# Substitutions in a minibinder against a clostridial DUF4258 protein

The target was a DUF4258 domain-containing protein from Clostridia, and the sequence used may represent a single domain of it.

Target sequence: MNNEFLKRLKQCLEDGKWRITNHAMKRCDERGIDISDIIEYLPKCEIIETYPKDSRRASCLVLVKDAKKRPIHVVCAFDSEEHTIIVTVYRPTERKWIDERTRRVFDE

The site spanned a helix, several strands and their neighbouring loops. It was rich in basic side chains, set around a few hydrophobic and aromatic ones. The binder was a helical miniprotein of 85 residues.

Starting binder: QTAREREDRYLELRAALHFMTPRESREFFDAFAEKIEPEKGAILRELMKTATAIQLLVAVDSLGVLSELHSLAEVYPGAGEAFAQ

Predicted starting complex, target first:
């Protein structure tokens, strides 16, 4: 599963088949994240969570490091035309994350 | 509006729900049910008795109120890194 998702992701990016949602674009602007860093470094990402298919496409949360090695979290999916969809983008905070890849567990 | 925009809103909301605890998502949908048409709110509250957060999202989409849920998520404190800052 993870290896297959990463292979698709890398292939899409090599072929220039990607798009970013309006929401994700707005988040980049608000959070000072350069979209070119995402595209440049996304092929070297690590999958940190997977979200199974429901009535819509499966997606993954991936860890990307920018040029200054700062962590960025990106949610990715694929559309029917084999484009990578960048769904949302943020920098992990200590409120929800122990480190750049480990989600804090909270009581219900 | 468009099918693509609807799909994008769905995926964005699903991402937000994955960042919420079960308690946070329950509170989120409860707040939403209060803000929409009473008939639709009642349907959602009945579903909340047994449905997962993702099943509730599917129901919201089917009820034609996905964009309203998306608008709430933009301002909701529990939406996490996916939406609110």
């Amino acid at each position: 599963m993870n290896n297959e998702f990463l292979k698709r992701l890398k292939q899409c990016l090599e072929d220039g088949k990607w798009r970013i949602t309006n929401h994700a674009m707005k988040r980049c602007d608000e959070r000072g994240i350069d979209i070119s860093d995402i595209i440049e470094y996304l092929p070297k990402c690590e999958i940190i969570e997977t979200y199974p298919k429901d009535s819509r496409r499966a997606s993954c949360l991936v860890l990307v490091k920018d040029a200054k090695k700062r962590p960025i979290h990106v949610v990715c999916a694929f559309d029917s035309e084999e484009h990578t969809i960048i769904v949302t983008v943020y920098r992990p905070t200590e409120r929800k994350w122990i480190d750049e890849r480990t989600r804090r567990v909270f009581d219900e | 509006q468009t099918a693509r925009e609807r799909e994008d809103r769905y995926l964005e909301l699903r991402a937000a729900l994955h960042f919420m605890t079960p308690r946070e998502s329950r509170e989120f949908f409860d707040a939403f049910a209060e803000k929409i048409e009473p008939e639709k709110g009642a349907i959602l509250r009945e579903l909340m008795k047994t449905a997962t957060a993702i099943q509730l999202l599917v129901a919201v989409d089917s009820l034609g109120v996905l964009s309203e849920l998306h608008s709430l998520a933009e301002v909701y404190p529990g939406a996490g890194e996916a939406f609110a800052q």

In the starting model, the binder's first helix lay across target V75 and V87 and reached the loop carrying target D54, R56 and R57. The binder's second helix approached target K96, and its C-terminal tail lay against target H23, R31 and Y90.

All structures and binding changes described here were predicted computationally, and none was confirmed by measurement. Each mutant was made from, and compared with, the best design up to that point, called the baseline. Substitutions always refer to the binder.

## E81D

E81D was predicted to preserve affinity. In the binder's tail, E81 had packed against target Y90 and hydrogen-bonded to target T93. The shorter aspartate gave these up but formed a salt bridge with target R95, while the backbone hydrogen bond to target R31 persisted. The exchange appeared to be roughly even, and the baseline was unchanged.

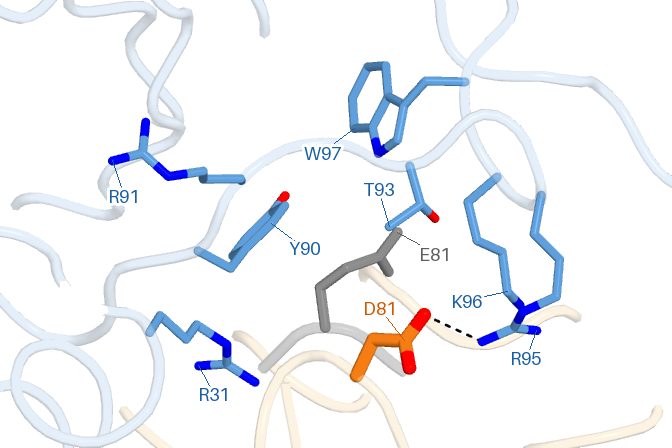
E81D near target R31, Y90, T93 and R95, with the old side chain in gray, the new one in orange and target residues in blue. Only one of the repeated predictions is pictured each time, with dashes for its possible hydrogen bonds; the text counts only contacts that most of the models share.

## D8T

In the modelled complex, D8T was an affinity-reducing change. Binder D8, in the first helix, had formed a salt bridge with target R19 and rested against target T21. Threonine still reached T21 but had no charge to offer the arginine. The missing ion pair was the likeliest cause, although the tail also lost its contacts with target Y90 and T93. The substitution was dropped.

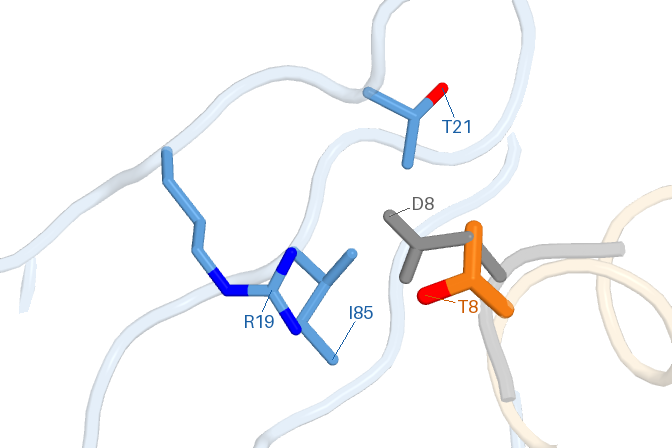
D8T beside target R19, T21 and I85.

## R14V

The R14V mutant was expected to bind about as strongly as the baseline. From the first helix, binder R14 had made a salt bridge with target D54 and hydrogen bonds to target S59 and the backbone of target R57. Valine only grazed S59. Binder L11 gained packing against target A77 and binder F19 against target K96, but the contacts did not clearly explain why so much polar bonding could be spared. Arginine stayed.

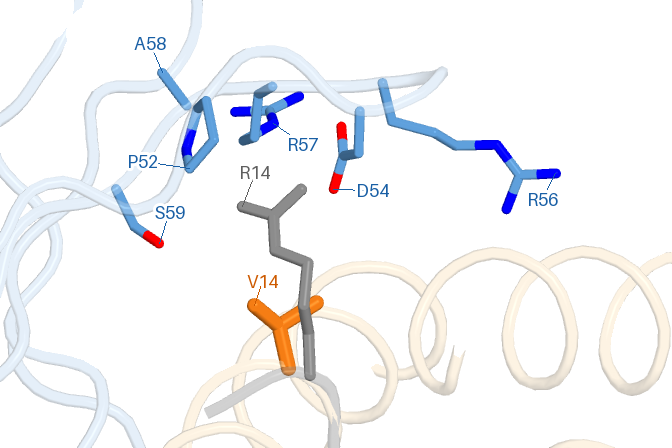
R14V with target D54, R57 and S59.

## A3E

A3E was predicted to enhance affinity. Neither alanine nor glutamate at this position, near the start of the first helix, made a steady contact with the target. Elsewhere, binder E7 gained packing against target R57, binder F19 settled against target K96, and binder E24 paired with target R95.

Added negative charge may have suited the basic site, and glutamate near a helix's N-terminus generally stabilizes it, but no direct contact accounted for the gain. This mutant became the baseline.

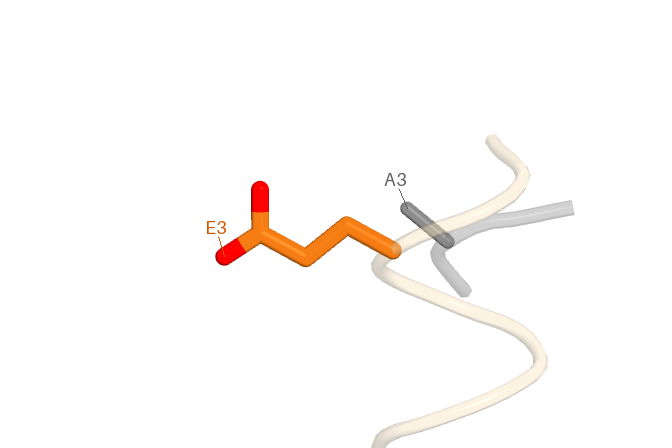
A3E, with no target residue close enough to be drawn.

## Y10F

For the binder in complex with the target, Y10F lowered the computed affinity. Binder Y10, in the first helix, had hydrogen-bonded to target D54 and S55 and lain against target D54 and R56. Phenylalanine, which lacks the hydroxyl, kept only the R56 contact, and the nearby salt bridge from binder R14 to target D54 also disappeared. The hydroxyl therefore seemed to help secure this polar loop, and tyrosine was retained.

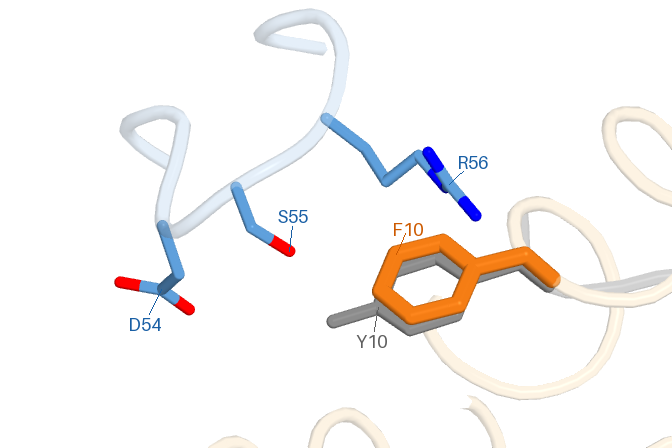
Y10F beside target D54, S55 and R56.

## E7K+P22E

The E7K+P22E mutant was predicted to bind far more weakly than the baseline. Binder E7, in the first helix, had formed salt bridges with target R56 and R57, whereas lysine merely brushed target S80. In the second helix, binder P22 had rested against target E108, and its replacement found no lasting partner.

Reversing a charge beside the arginines was a plausible cause, but this mutant could not separate the two substitutions. Neither was kept.

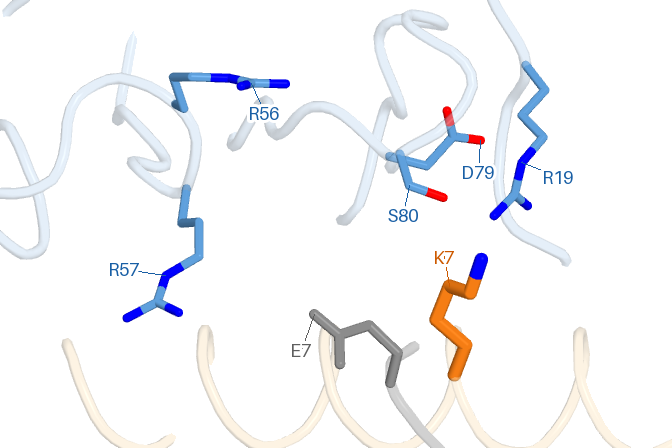
The E7K substitution with target R56, R57 and S80.

## F83M

F83M was predicted to lower affinity sharply. In the tail, binder F83 had packed against target H23, with a backbone hydrogen bond to target R27. Methionine kept both interactions and added a backbone hydrogen bond to H23, so the local contacts did not explain the decline. More distant ones were lost, including binder E12 against target V87. A flexible chain may have seated the tail less well than a flat ring, and the mutant was set aside.

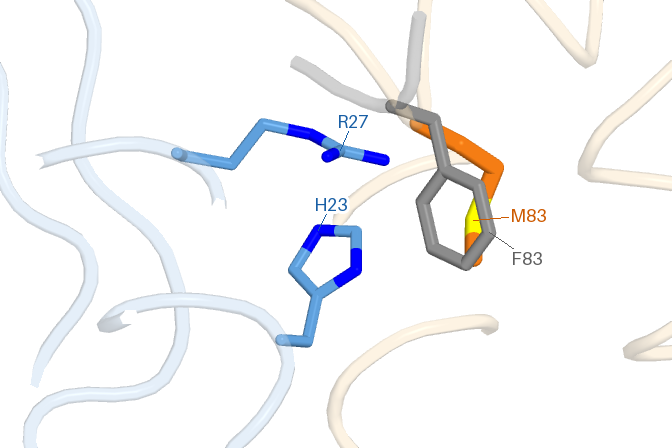
F83M next to target H23 and R27.

## F83L

In the modelled complex, F83L greatly reduced affinity. Leucine also packed against target H23, and the backbone hydrogen bond moved from target R27 to H23. Farther away, binder E24 lost its salt bridges with target R95 and K96. Since both aliphatic replacements fared poorly despite touching the histidine, the aromatic ring itself probably mattered. Phenylalanine remained.

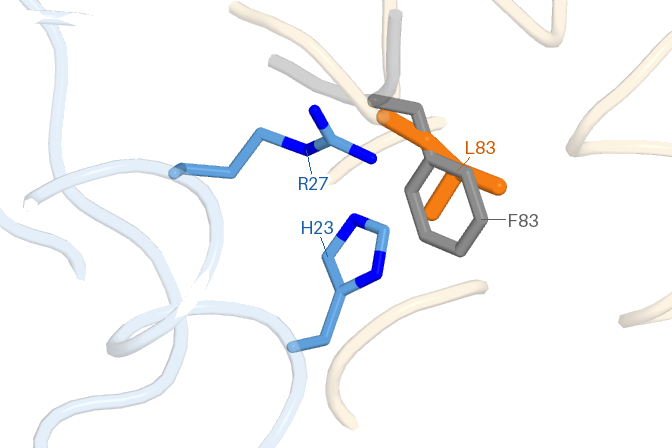
F83L next to target H23 and R27.

## R14A

The R14A mutant was expected to bind more weakly than the baseline. Alanine made no steady contact, abandoning the arginine's interactions with target D54, R57 and S59. Binder Y10 also lost its hold on target D54.

Valine had been tolerated here, albeit before A3E, so lost charge alone was an insufficient explanation. Some side-chain bulk may have been needed to support the neighbouring contacts. The baseline was unchanged.

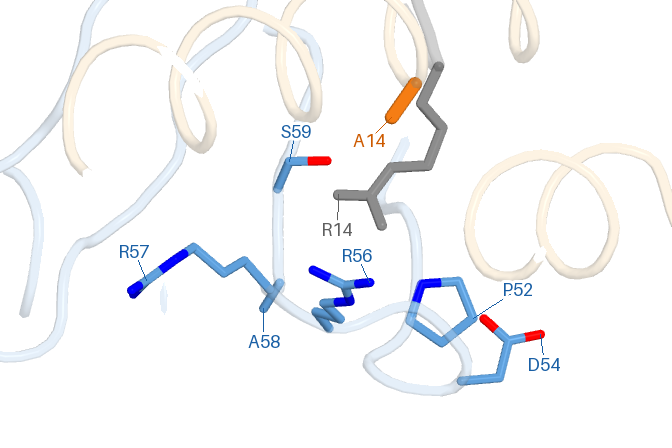
R14A with target D54, R57 and S59.

## E7R

E7R was predicted to lower affinity severely. The salt bridges from binder E7 to target R56 and R57 vanished, and the new arginine lay against R57, bringing like charges together. This single substitution pointed to charge complementarity at position 7 and suggested that E7K could have accounted for much of the earlier double mutant's decline. Glutamate was retained.

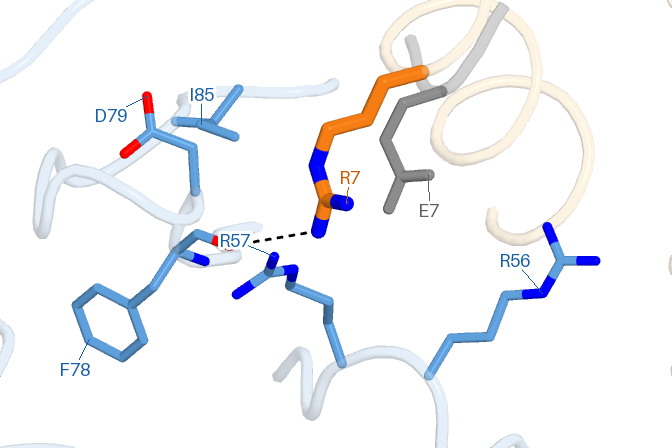
E7R facing target R56 and R57.

## E81D+A82P

For the modelled complex, E81D+A82P was an affinity-enhancing change. Binder D81 kept the backbone hydrogen bond to target R31 and traded the glutamate's contacts with target T93 for packing against target Y90. Binder P82 kept the alanine's backbone hydrogen bond to target H23, added one to target T88, and also rested against Y90.

Proline restricts backbone motion and packs well on aromatic rings, so it may have held the tail in a favorable shape. E81D alone had been neutral on an earlier baseline, which pointed toward the proline or the combination. Both substitutions were carried forward.

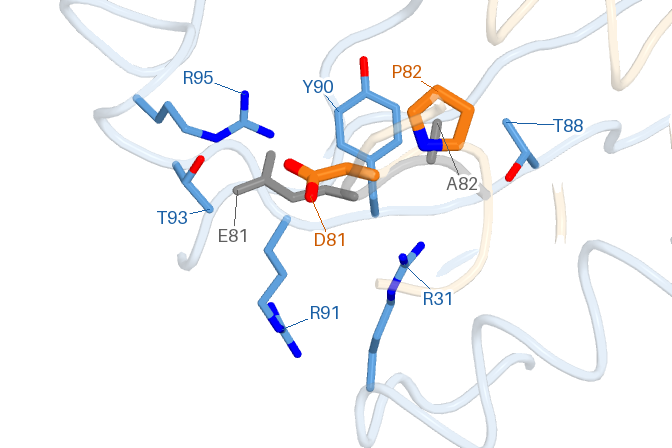
E81D+A82P with target R31, T88, Y90 and T93.

## D8H

The D8H mutant was predicted to bind much more weakly than the baseline. Like threonine, histidine kept the contact with target T21 but lost the salt bridge to target R19. A new ion pair between binder R4 and the target's own E81 evidently did not compensate. Both replacements suggested a need for negative charge at position 8, so aspartate stayed.

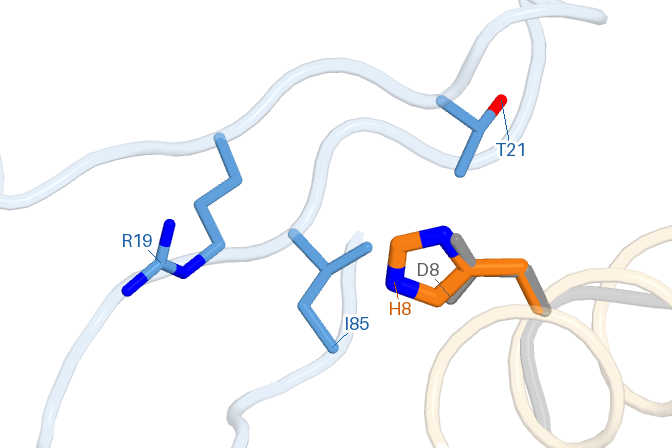
D8H beside target R19, T21 and I85.

## E12G

E12G was predicted to lower affinity. Binder E12, in the first helix, had hydrogen-bonded to target T21 and packed against target H23 and V87. Glycine left only a glancing contact with V87, and binder E74 lost its bonds to target H23 and R27. Removing the side chain probably left a gap, and glycine also tends to destabilize helices. It was not kept.

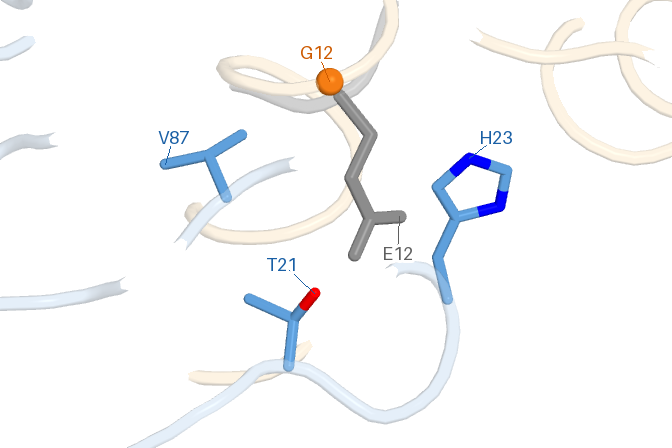
E12G with target T21, H23 and V87.

## E24V

In the modelled complex, E24V caused a large drop in affinity. Binder E24, in the second helix, had formed a salt bridge with target K96, while valine made no stable contact. Backbone hydrogen bonds from binder H18 and F19 to target R103 were also lost, as was that from F19 to K96. The ion pair may thus have anchored this whole edge of the interface. The baseline stood.

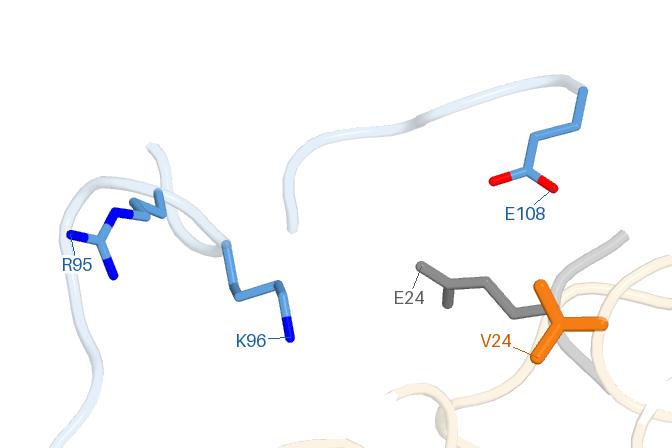
E24V near target R95, K96 and E108.

## R14K

The R14K mutant was expected to bind more strongly than the baseline. Lysine preserved the salt bridge with target D54 and the hydrogen bond to the backbone of target R57. It gave up target S59 but reached the backbone of target P52 and packed against target Y51. Nearby, binder L11 gained contacts with target R57 and A77.

The compact ammonium group may have fitted among the loop's backbone oxygens better than arginine's broad guanidinium. An imperfect arginine fit would also help explain why valine had cost so little. This mutant became the baseline.

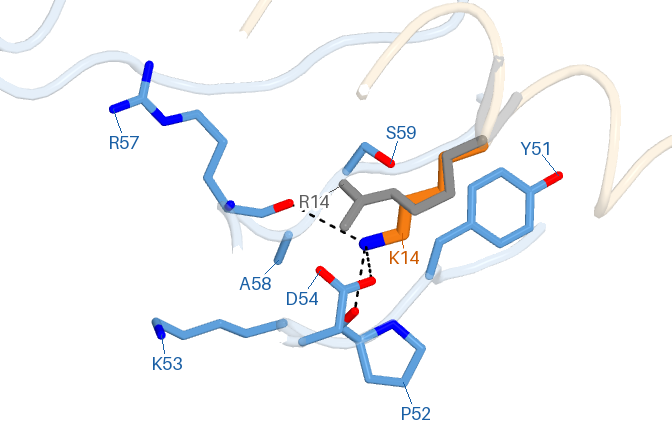
R14K with target Y51, P52, D54 and R57.

## E12R

E12R was predicted to lower affinity drastically. Arginine still lay against target H23, but it lost the glutamate's hydrogen bond to target T21 and its packing on target V87, and it brought positive charge close to target R27. Repulsion added to lost contacts could explain why this decline was steeper than with glycine. Glutamate remained.

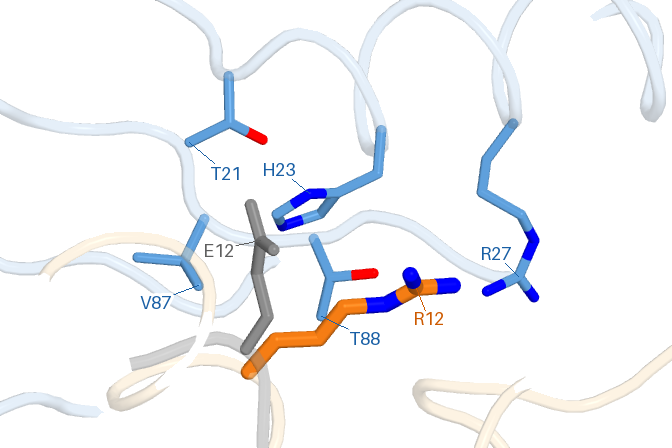
E12R with target T21, H23, R27 and V87.

## D81E

In the modelled complex, D81E was affinity-neutral. Glutamate, like aspartate, packed against target Y90 and kept the backbone hydrogen bond to target R31. Because restoring it preserved the predicted gain, A82P was probably the main contributor to the earlier tail improvement. The baseline kept D81.

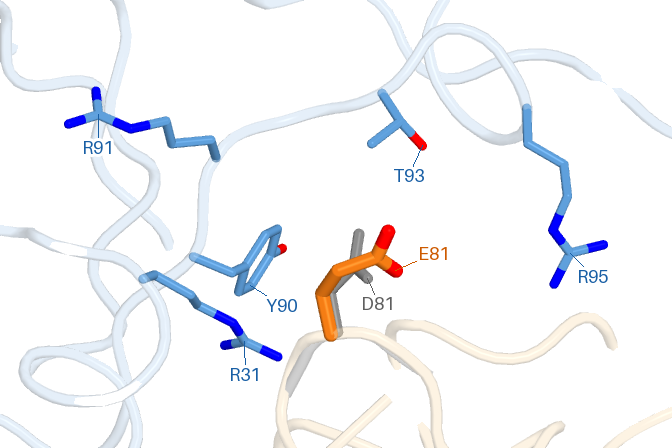
D81E near target R31 and Y90.

## The final design

The best design overall carried A3E+R14K+E81D+A82P and was predicted to bind far better than the starting binder, with a confidently modelled interface. In this model, binder E3 formed a salt bridge with target R56, a contact not seen when A3E was introduced.

Final binder: QTEREREDRYLELKAALHFMTPRESREFFDAFAEKIEPEKGAILRELMKTATAIQLLVAVDSLGVLSELHSLAEVYPGAGDPFAQ

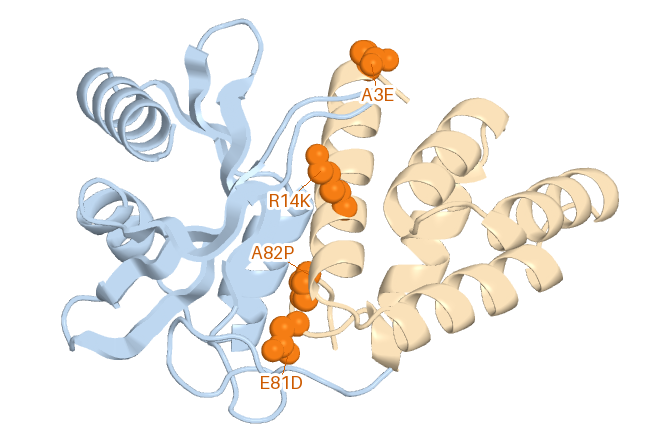
The final complex, with the target in pale blue, the binder in pale orange and side chains that differ from the start as orange spheres.

## What this target wants from a binder

The predictions favored acidic side chains facing the target's basic ones: binder E7 at target R56 and R57, binder D8 at target R19, and binder E24 at target K96. They also favored binder E12 among target T21, H23 and V87, and glutamate at binder position 3. At the loop around target D54, the preferred binder residues were Y10, with its hydroxyl, and K14, which paired with the aspartate and bonded to the backbone.

In the binder's tail, the models preferred proline at position 82 against target Y90 and phenylalanine at 83 against target H23, while either acid served at 81. Binder L11, A15, H18 and F19 supplied packing against target V87, V75, Y51 and Y90 respectively, but were never varied, so their best identities remained open.

The predictions argued against positive charge at binder positions 7 and 12, removal of the acid at 8 or 24, and loss of the hydroxyl at 10. They likewise disfavored glycine at 12, alanine at 14 and aliphatic replacements for the ring at 83.